# Designing a nanobody against an HTH cro/C1-type domain protein

The site on this target, an HTH cro/C1-type domain-containing protein from Thermoplasmata, mixes nonpolar side chains with charges of both signs. Covering nonpolar surface is generally favorable, but stripping water from a charge is costly unless a partner takes its place, and a binder has to manage both at once. The binder here is a 126-residue nanobody. All structures and binding effects below are inferred by computation, not measured.

Target sequence: MTFKTPCEKIVWNLLPAIRRELAISLINKQKLSQKEVAEKLGISEAAVSRYINGKRGGLGILKNEKVKNQIDKSAKKIINGNEEIVIKETCQVCKLLQTNEILIDIA

Starting design: QVQLQESGGGLVQAGGSLRLSCAASGSIDDIDASGWYRQAPGKEREFVAGIEGRLFGLYADSVKGRFTISRDNAKNTVYLQMNSLKPEDTAVYYCAVKVDDDFSGPPGSPSGYDYWGQGTQVTVSS

Predicted complex (target, then binder):
């Protein structure tokens, strides 16, 4: 099932960074297994492992405290939510990044 | 390595529908994103639709509302449902995948995808 996102083009560029930080928060602060995170976020367990192990240079989006707090708040909502909630919360993080001029050239 | 096989192209009258399929094989556990591009004669290849995981879809403005991308993880297949087809949709349609979670290109950039299919022709007659 595919959902239309309100932050279409910008979410696409930011998705790996947002996914990484949500996965870390879900595992470290919400204590989900990697399998549970994969199911919640709609990605593979291999993708979760790559995010958690930090093998890529990240965007550094957690350096902003507002973004850090939103990531943790969104992770809590995702625990008890459906796929629609995951999309909504991912979009909220994306909007926060845009409104605080935290965007990093992903190219 | 990932191998991609497109199918479902063909000739259709304007207003009609087609469903394109892209079956992936090989090292498919690493596929993070899949997309569809198209190229009309004498034009550059252009982004049509993309899907990240199974939840996030993105569409070119010219196809939004008419085309739907989806992914069946059990069959390792990405689909493009094309409705309300127009003659300007005539092109060779290419499936592409990215196997790395570092999505390093802007949306719609061909450089963001690691593997490409051979293409399937879609022809929309008026």
């Amino acid at each position: 099932m595919t959902f239309k996102t309100p932050c279409e083009k910008i979410v696409w560029n930011l998705l790996p960074a947002i996914r990484r930080e949500l996965a870390i928060s879900l595992i470290n602060k919400q204590k989900l297994s990697q399998k549970e995170v994969a199911e919640k976020l709609g990605i593979s367990e291999a993708a979760v492992s790559r995010y958690i192990n930090g093998k890529r240079g990240g965007l550094g989006i957690l350096k902003n405290e507002k973004v850090k707090n939103q990531i943790d708040k969104s992770a809590k909502k995702i625990i008890n939510g459906n796929e629609e909630i995951v999309i909504k919360e991912t979009c909220q993080v994306c909007k926060l990044l845009q409104t605080n001029e935290i965007l990093i050239d992903i190219a | 390595q990932v191998q991609l096989q497109e199918s479902g192209g063909g000739l259709v009258q304007a207003g009609g529908s087609l469903r394109l399929s892209c079956a992936a094989s090989g090292s498919i556990d690493d596929i993070d994103a899949s997309g569809w591009y198209r190229q009309a004669p004498g034009k550059e290849r252009e982004f049509v639709a993309g899907i990240e995981g199974r939840l996030f879809g993105l569409y070119a403005d010219s196809v939004k509302g008419r085309f739907t991308i989806s992914r069946d993880n059990a069959k390792n297949t990405v689909y493009l449902q094309m409705n309300s087809l127009k003659p300007e949709d005539t092109a060779v349609y290419y499936c592409a995948v990215k196997v790395d979670d570092d999505f390093s290109g802007p949306p719609g950039s061909p450089s963001g995808y690691d593997y490409w299919g051979q293409g399937t022709q879609v022809t929309v007659s008026s």

Numbering is sequential along each chain and follows no antibody scheme. CDR1, CDR2 and CDR3 are the nanobody's binding loops. Each step modifies the best design so far and is compared with it, beginning with the starting design, which has no reliable predicted position on the target.

Step 1. The model says that changing aspartate 102 to serine, in CDR3, leaves binding about the same. The replacement removes a negative charge, but neither version settles into a dependable pose, so there are no contacts to compare. The starting design stays.

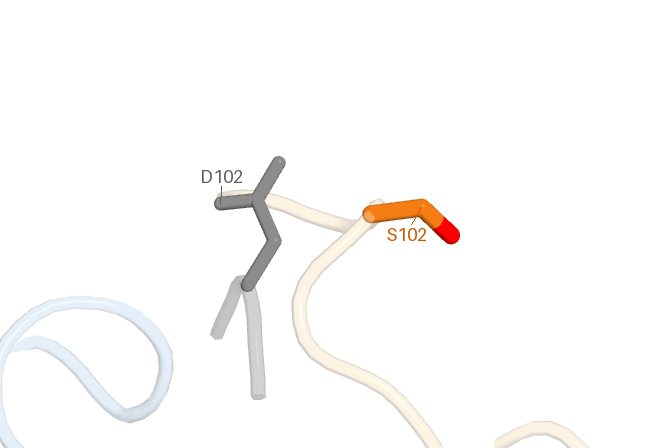
Aspartate 102 to serine, with the old binder laid onto the new pose, the old side chain gray and the new one orange; target residues, blue in close-ups, are too distant to be drawn. Each close-up shows one of several predicted models, with close polar atoms joined by dashes; the description keeps to bonds found in a majority of the models.

Step 2. With leucine 58 changed to proline in CDR2 and aspartate 100 to serine in CDR3, the target is predicted to be engaged less well. Proline restricts the backbone, but without a trustworthy pose the loss cannot be traced to either replacement. Both are dropped.

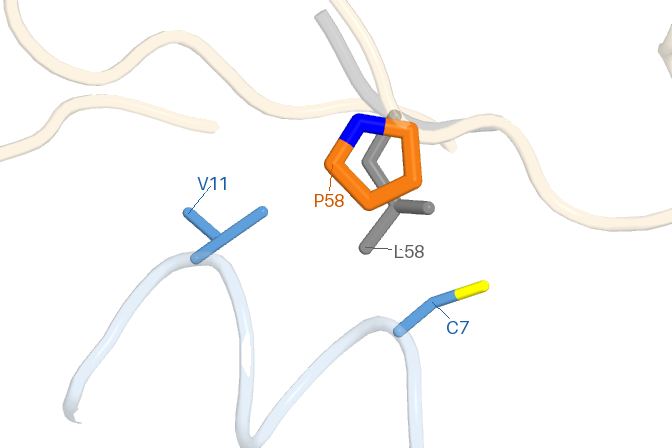
Leucine 58 to proline, with the old binder laid onto the new pose, near target Cys7 and Val11.

Step 3. In the prediction, changing aspartate 30 to asparagine, in CDR1, makes the binder no more or less sticky toward the target. Asparagine keeps the shape of aspartate without its charge. The binder's placement remains uncertain, and the replacement is not kept.

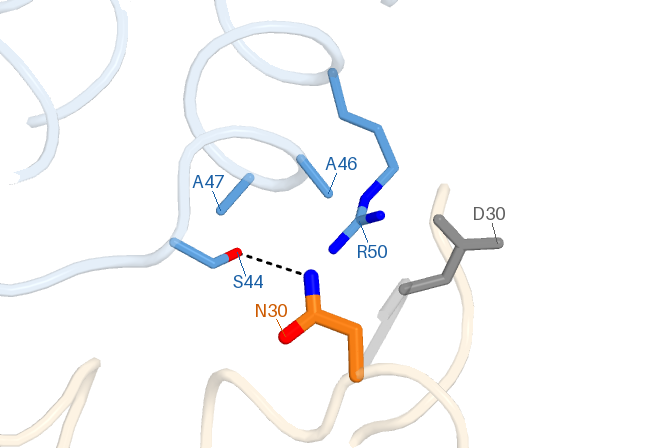
Aspartate 30 to asparagine, with target Ser44, Ala46, Ala47 and Arg50.

Step 4. If glycine 50 were changed to tyrosine and leucine 55 to lysine, both in CDR2, predicted binding would suffer. One replacement adds bulk and the other a positive charge, but neither design docks clearly enough for contacts to explain the result. The starting design remains the best so far.

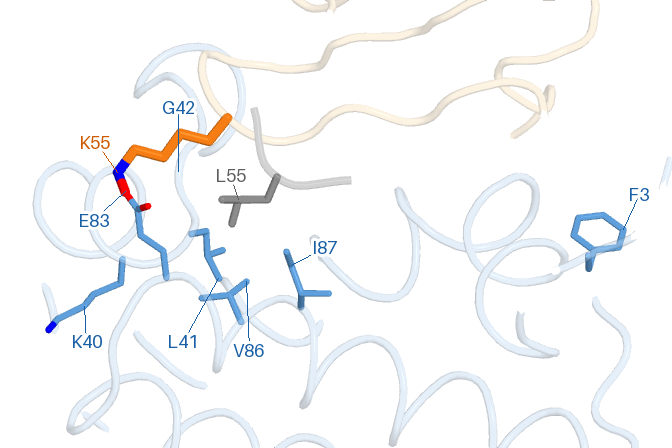
Leucine 55 to lysine, with target residues including Leu41, Gly42, Glu83, Val86 and Ile87.

Step 5. When alanine 33 to valine in CDR1 and proline 106 to tyrosine in CDR3 are modeled together, the complex is stabilized. A well-defined pose now appears, in which Tyr106 rests against target Trp12 and Val33 makes no lasting contact with the target. Aromatic packing plausibly helps, though valine or the loss of proline could also act through loop shape, so neither replacement gets sole credit. Both are carried forward.

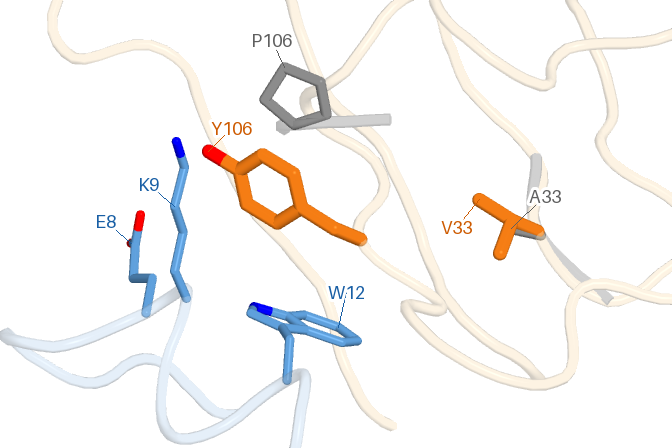
Proline 106 to tyrosine and alanine 33 to valine, with target Glu8, Lys9 and Trp12.

Step 6. The model says that changing aspartate 30 to tyrosine in CDR1 and proline 107 to isoleucine in CDR3 weakens the interface. Asp30 forms a salt bridge with target Arg50, whereas Tyr30 only lies against Arg50 and Ala46. Position 107 meets target Trp12 in both versions. Elsewhere, binder Phe103 gains packing against target Pro16, but binder Asp32 loses its bridge to Arg50 and Tyr106 leaves Trp12. The new contacts probably fail to repay those losses. Neither replacement is kept.

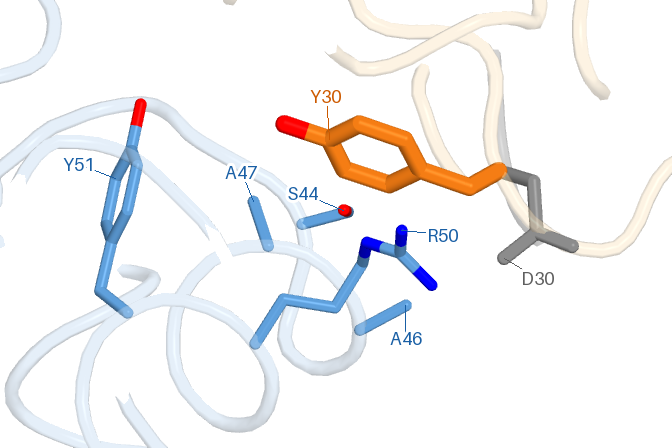
Aspartate 30 to tyrosine, with target Ser44, Ala46, Ala47, Arg50 and Tyr51.

Step 7. In the prediction, changing arginine 54 to serine and phenylalanine 56 to tyrosine, both in CDR2, makes the binder far less sticky. Arg54 forms a salt bridge with target Glu83, hydrogen bonds to the backbone of Glu39, and lies against Gly42, their backbones hydrogen bonded. Phe56 nestles among target Phe3, Trp12, Leu15, Arg19, Ile87 and Thr90. After the change, no reliable pose remains. Serine lacks arginine's reach and charge, and tyrosine brings a hydroxyl into largely nonpolar surroundings, so either could be responsible. Both are discarded.

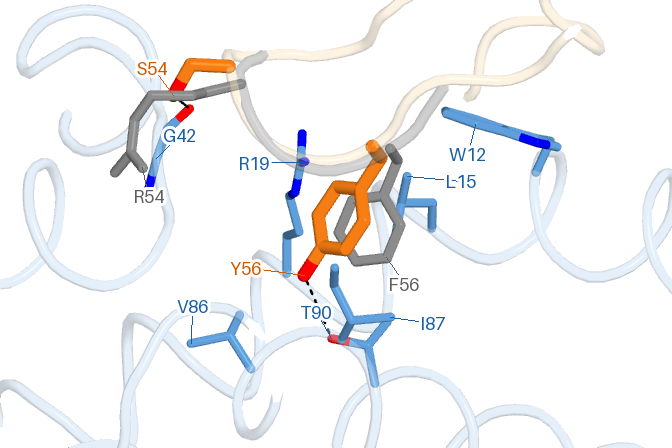
Phenylalanine 56 to tyrosine and arginine 54 to serine, with target residues including Trp12, Leu15, Arg19, Gly42 and Ile87.

Step 8. If phenylalanine 103, in CDR3, were changed to serine, binding would be expected to stay about the same. Phe103 only grazes target Asn13 and Pro16, and Ser103 still brushes Pro16. A ring that covers so little of the target apparently contributes little. Phenylalanine stays.

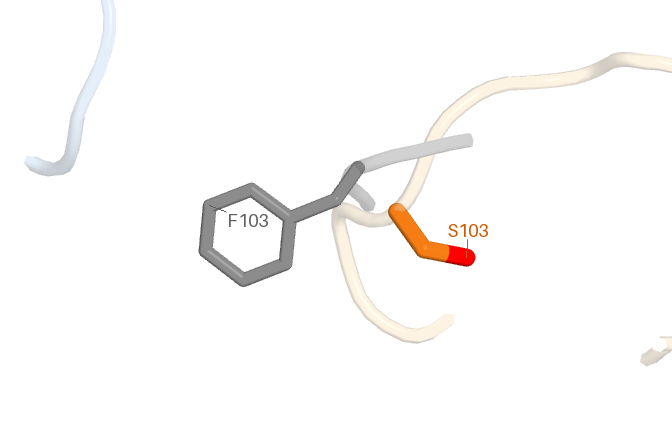
Phenylalanine 103 to serine, with no target residue near enough to be drawn.

Step 9. When leucine 55 to methionine is modeled in CDR2, the complex is destabilized. Leu55 sits against target Gly42, Glu83 and Val86. Met55 keeps Glu83 and Val86 and trades Gly42 for Leu41 and Ile87, while binder Asp32 loses a salt bridge with target Arg56. That loss, or the cost of ordering a more flexible side chain, may outweigh the longer reach. Leucine is retained.

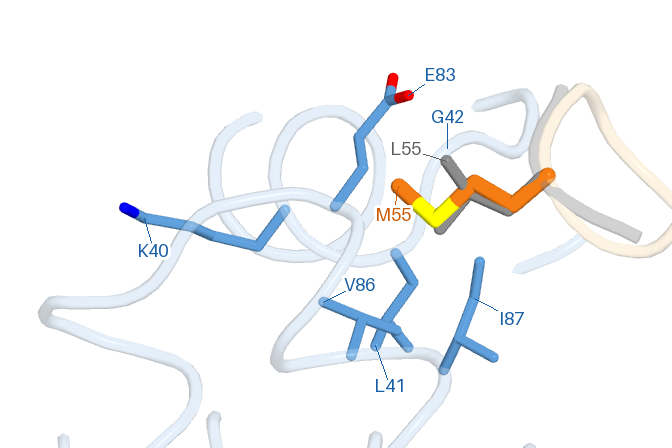
Leucine 55 to methionine, with target Lys40, Leu41, Gly42, Glu83, Val86 and Ile87.

Step 10. The model says that changing aspartate 100 to valine, in CDR3, strengthens the interface. Asp100 hardly reaches target Arg56, whereas Val100 packs against Ala46, Ala47 and Arg50 on a target helix. The pose shifts, and binder Phe103 gains a backbone hydrogen bond to Arg56 while Asp32 loses its bridge to Arg50. The alanines and the hydrocarbon stem of arginine offer nonpolar surface, which probably suits valine despite the positive charge nearby. Val100 is carried forward.

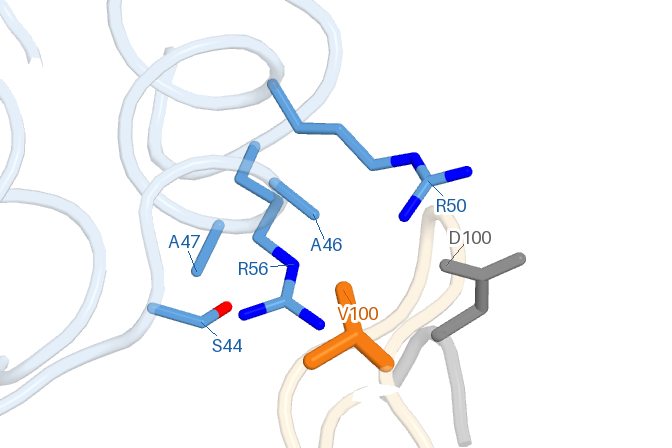
Aspartate 100 to valine, with target Ser44, Ala46, Ala47, Arg50 and Arg56.

Step 11. With glutamate 52 changed to alanine in CDR2, the target is predicted to be engaged less well than by the best design so far. Glu52 lies against target Trp12 and forms a salt bridge with Arg19, while Ala52 merely skims Leu15 and Arg19. As the binder moves, its Phe56 loses contact with Arg19 and its Phe103 loses the hydrogen bond to target Arg56. Binder Asp32 picks up a bridge to Arg19, but this apparently does not compensate. Glutamate stays.

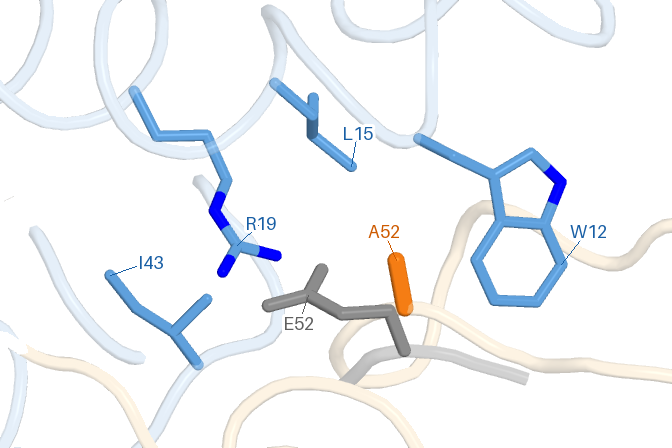
Glutamate 52 to alanine, with target Trp12, Leu15, Arg19 and Ile43.

Step 12. In the prediction, changing serine 104 to aspartate and glycine 105 to phenylalanine, both in CDR3, makes the binder less sticky. Asp104 keeps serine's contact with target Pro16 and adds a hydrogen bond to the backbone of target Gly57. Position 105 has no stable target contact in either form. In the altered pose, binder Leu58 meets target Trp12 and binder Asp101 forms a salt bridge with target Arg56. These gains do not explain the decline. Both replacements are dropped.

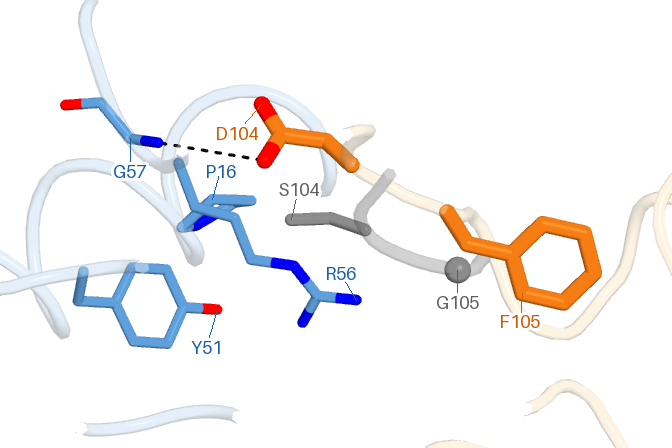
Serine 104 to aspartate and glycine 105 to phenylalanine, with target Pro16, Tyr51, Arg56 and Gly57.

Step 13. If isoleucine 51 were changed to valine in CDR2 and aspartate 101 to isoleucine in CDR3, predicted binding would be severely compromised. Position 51 makes no consistent target contact either way. Asp101 has a backbone hydrogen bond to target Arg56, whereas Ile101 leans on Ala47 instead. The pose shifts, bringing binder Phe56 against target Thr5 and breaking the Phe103 bond to Arg56. Losing hold of Arg56 is a likely cause, although an internal effect of Val51 cannot be excluded. Neither replacement is kept.

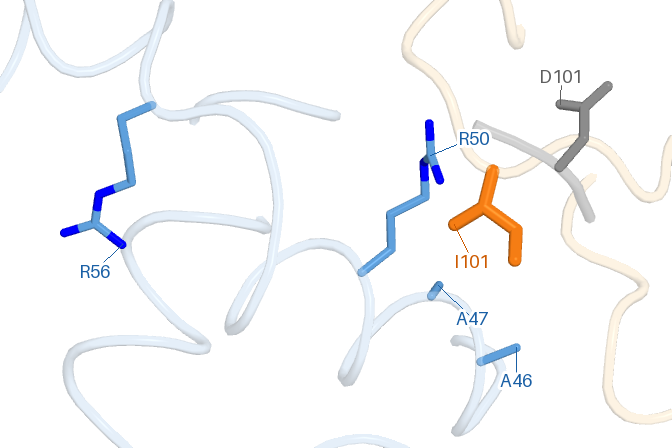
Aspartate 101 to isoleucine, with target Ala46, Ala47, Arg50 and Arg56.

Step 14. When glycine 105 to phenylalanine is modeled alone, the complex is destabilized. Neither residue holds a steady contact with the target, yet the binder shifts and Phe103 loses its backbone hydrogen bond to target Arg56. Glycine may allow CDR3 a shape that a bulky residue disfavors, which could also account for step 12. Gly105 stays.

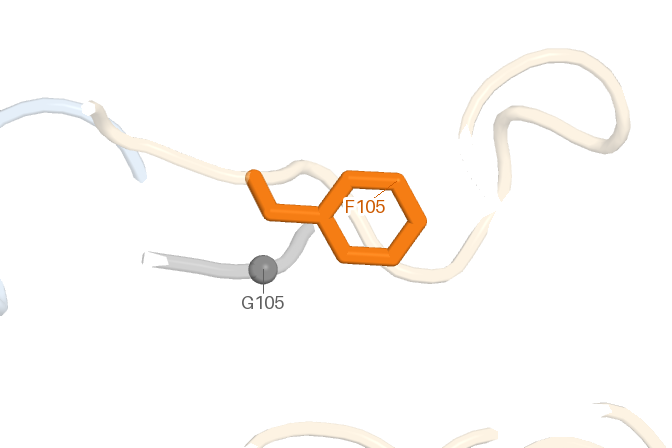
Glycine 105 to phenylalanine, with no target residue close enough to be shown.

Step 15. The model says that changing serine 104 to tryptophan, in CDR3, greatly strengthens the interface. Ser104 packs only against target Pro16, while Trp104 spreads across Trp12, Leu15 and Pro16. The pose adjusts, and binder Phe56 loses contact with target Arg19. Covering this nonpolar helical surface with a broad indole ring probably more than repays that loss. Trp104 is carried forward.

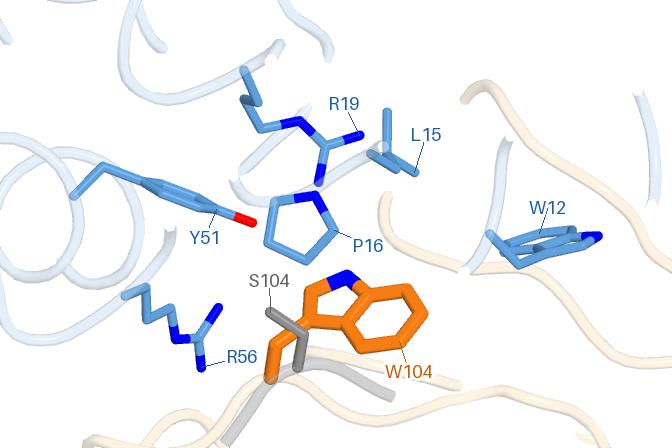
Serine 104 to tryptophan, with target Trp12, Leu15, Pro16, Arg19, Tyr51 and Arg56.

Step 16. With arginine 54 changed to tyrosine in CDR2, the target is predicted to be engaged far less well. Arg54 ties the binder to target Glu39, Gly42 and Glu83, and with Tyr54 the binder has no dependable placement. Tyrosine is large but cannot form the salt bridge, which suggests that arginine's charge and hydrogen bonding matter more than its bulk. This also fits step 7. Arginine is retained.

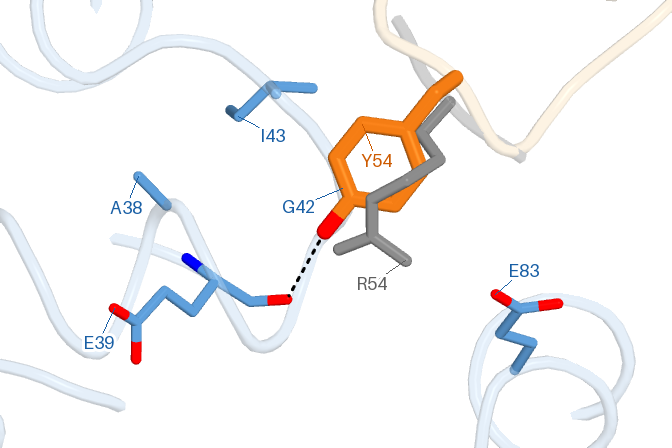
Arginine 54 to tyrosine, with target Ala38, Glu39, Gly42, Ile43 and Glu83.

The best design overall comes from step 15 and carries alanine 33 to valine, aspartate 100 to valine, serine 104 to tryptophan and proline 106 to tyrosine. It is predicted to bind far better than the starting design, with a confidently modeled interface.

Final design: QVQLQESGGGLVQAGGSLRLSCAASGSIDDIDVSGWYRQAPGKEREFVAGIEGRLFGLYADSVKGRFTISRDNAKNTVYLQMNSLKPEDTAVYYCAVKVVDDFWGYPGSPSGYDYWGQGTQVTVSS

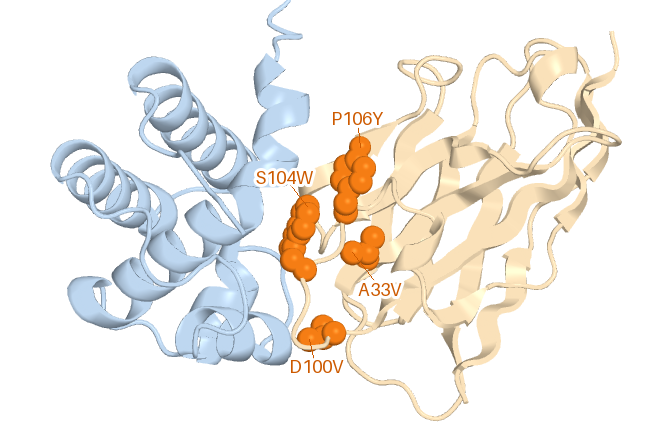
The whole final complex, with the target pale blue, the binder pale orange and the side chains that differ from the start as orange spheres.

The predictions favor a binder that grips this target mainly through CDR2 and CDR3. Nonpolar surface calls for tryptophan at 104 over target Trp12, Leu15 and Pro16, and for compact valine at 100 against target Ala46, Ala47 and Arg50. Leucine is preferred to methionine at 55, beside target Val86 and Ile87. Binder Phe56, Leu58, Tyr106 and Pro107 also gather around target Trp12, though none is tested alone.

Among polar contacts, the predictions favor arginine at 54 for target Glu83 and the Glu39 backbone, and glutamate at 52 for target Arg19. They also favor a CDR3 shape, with glycine at 105, that preserves the backbone hydrogen bonds of Asp101 and Phe103 to target Arg56. In the final model, binder Asp32 and Asp102 add salt bridges to Arg56 and Arg50, respectively. The changes to avoid, on these predictions, are removing the charge at 52 or 54, adding bulk at 105, and gaining nonpolar contacts at the cost of the hold on target Arg56.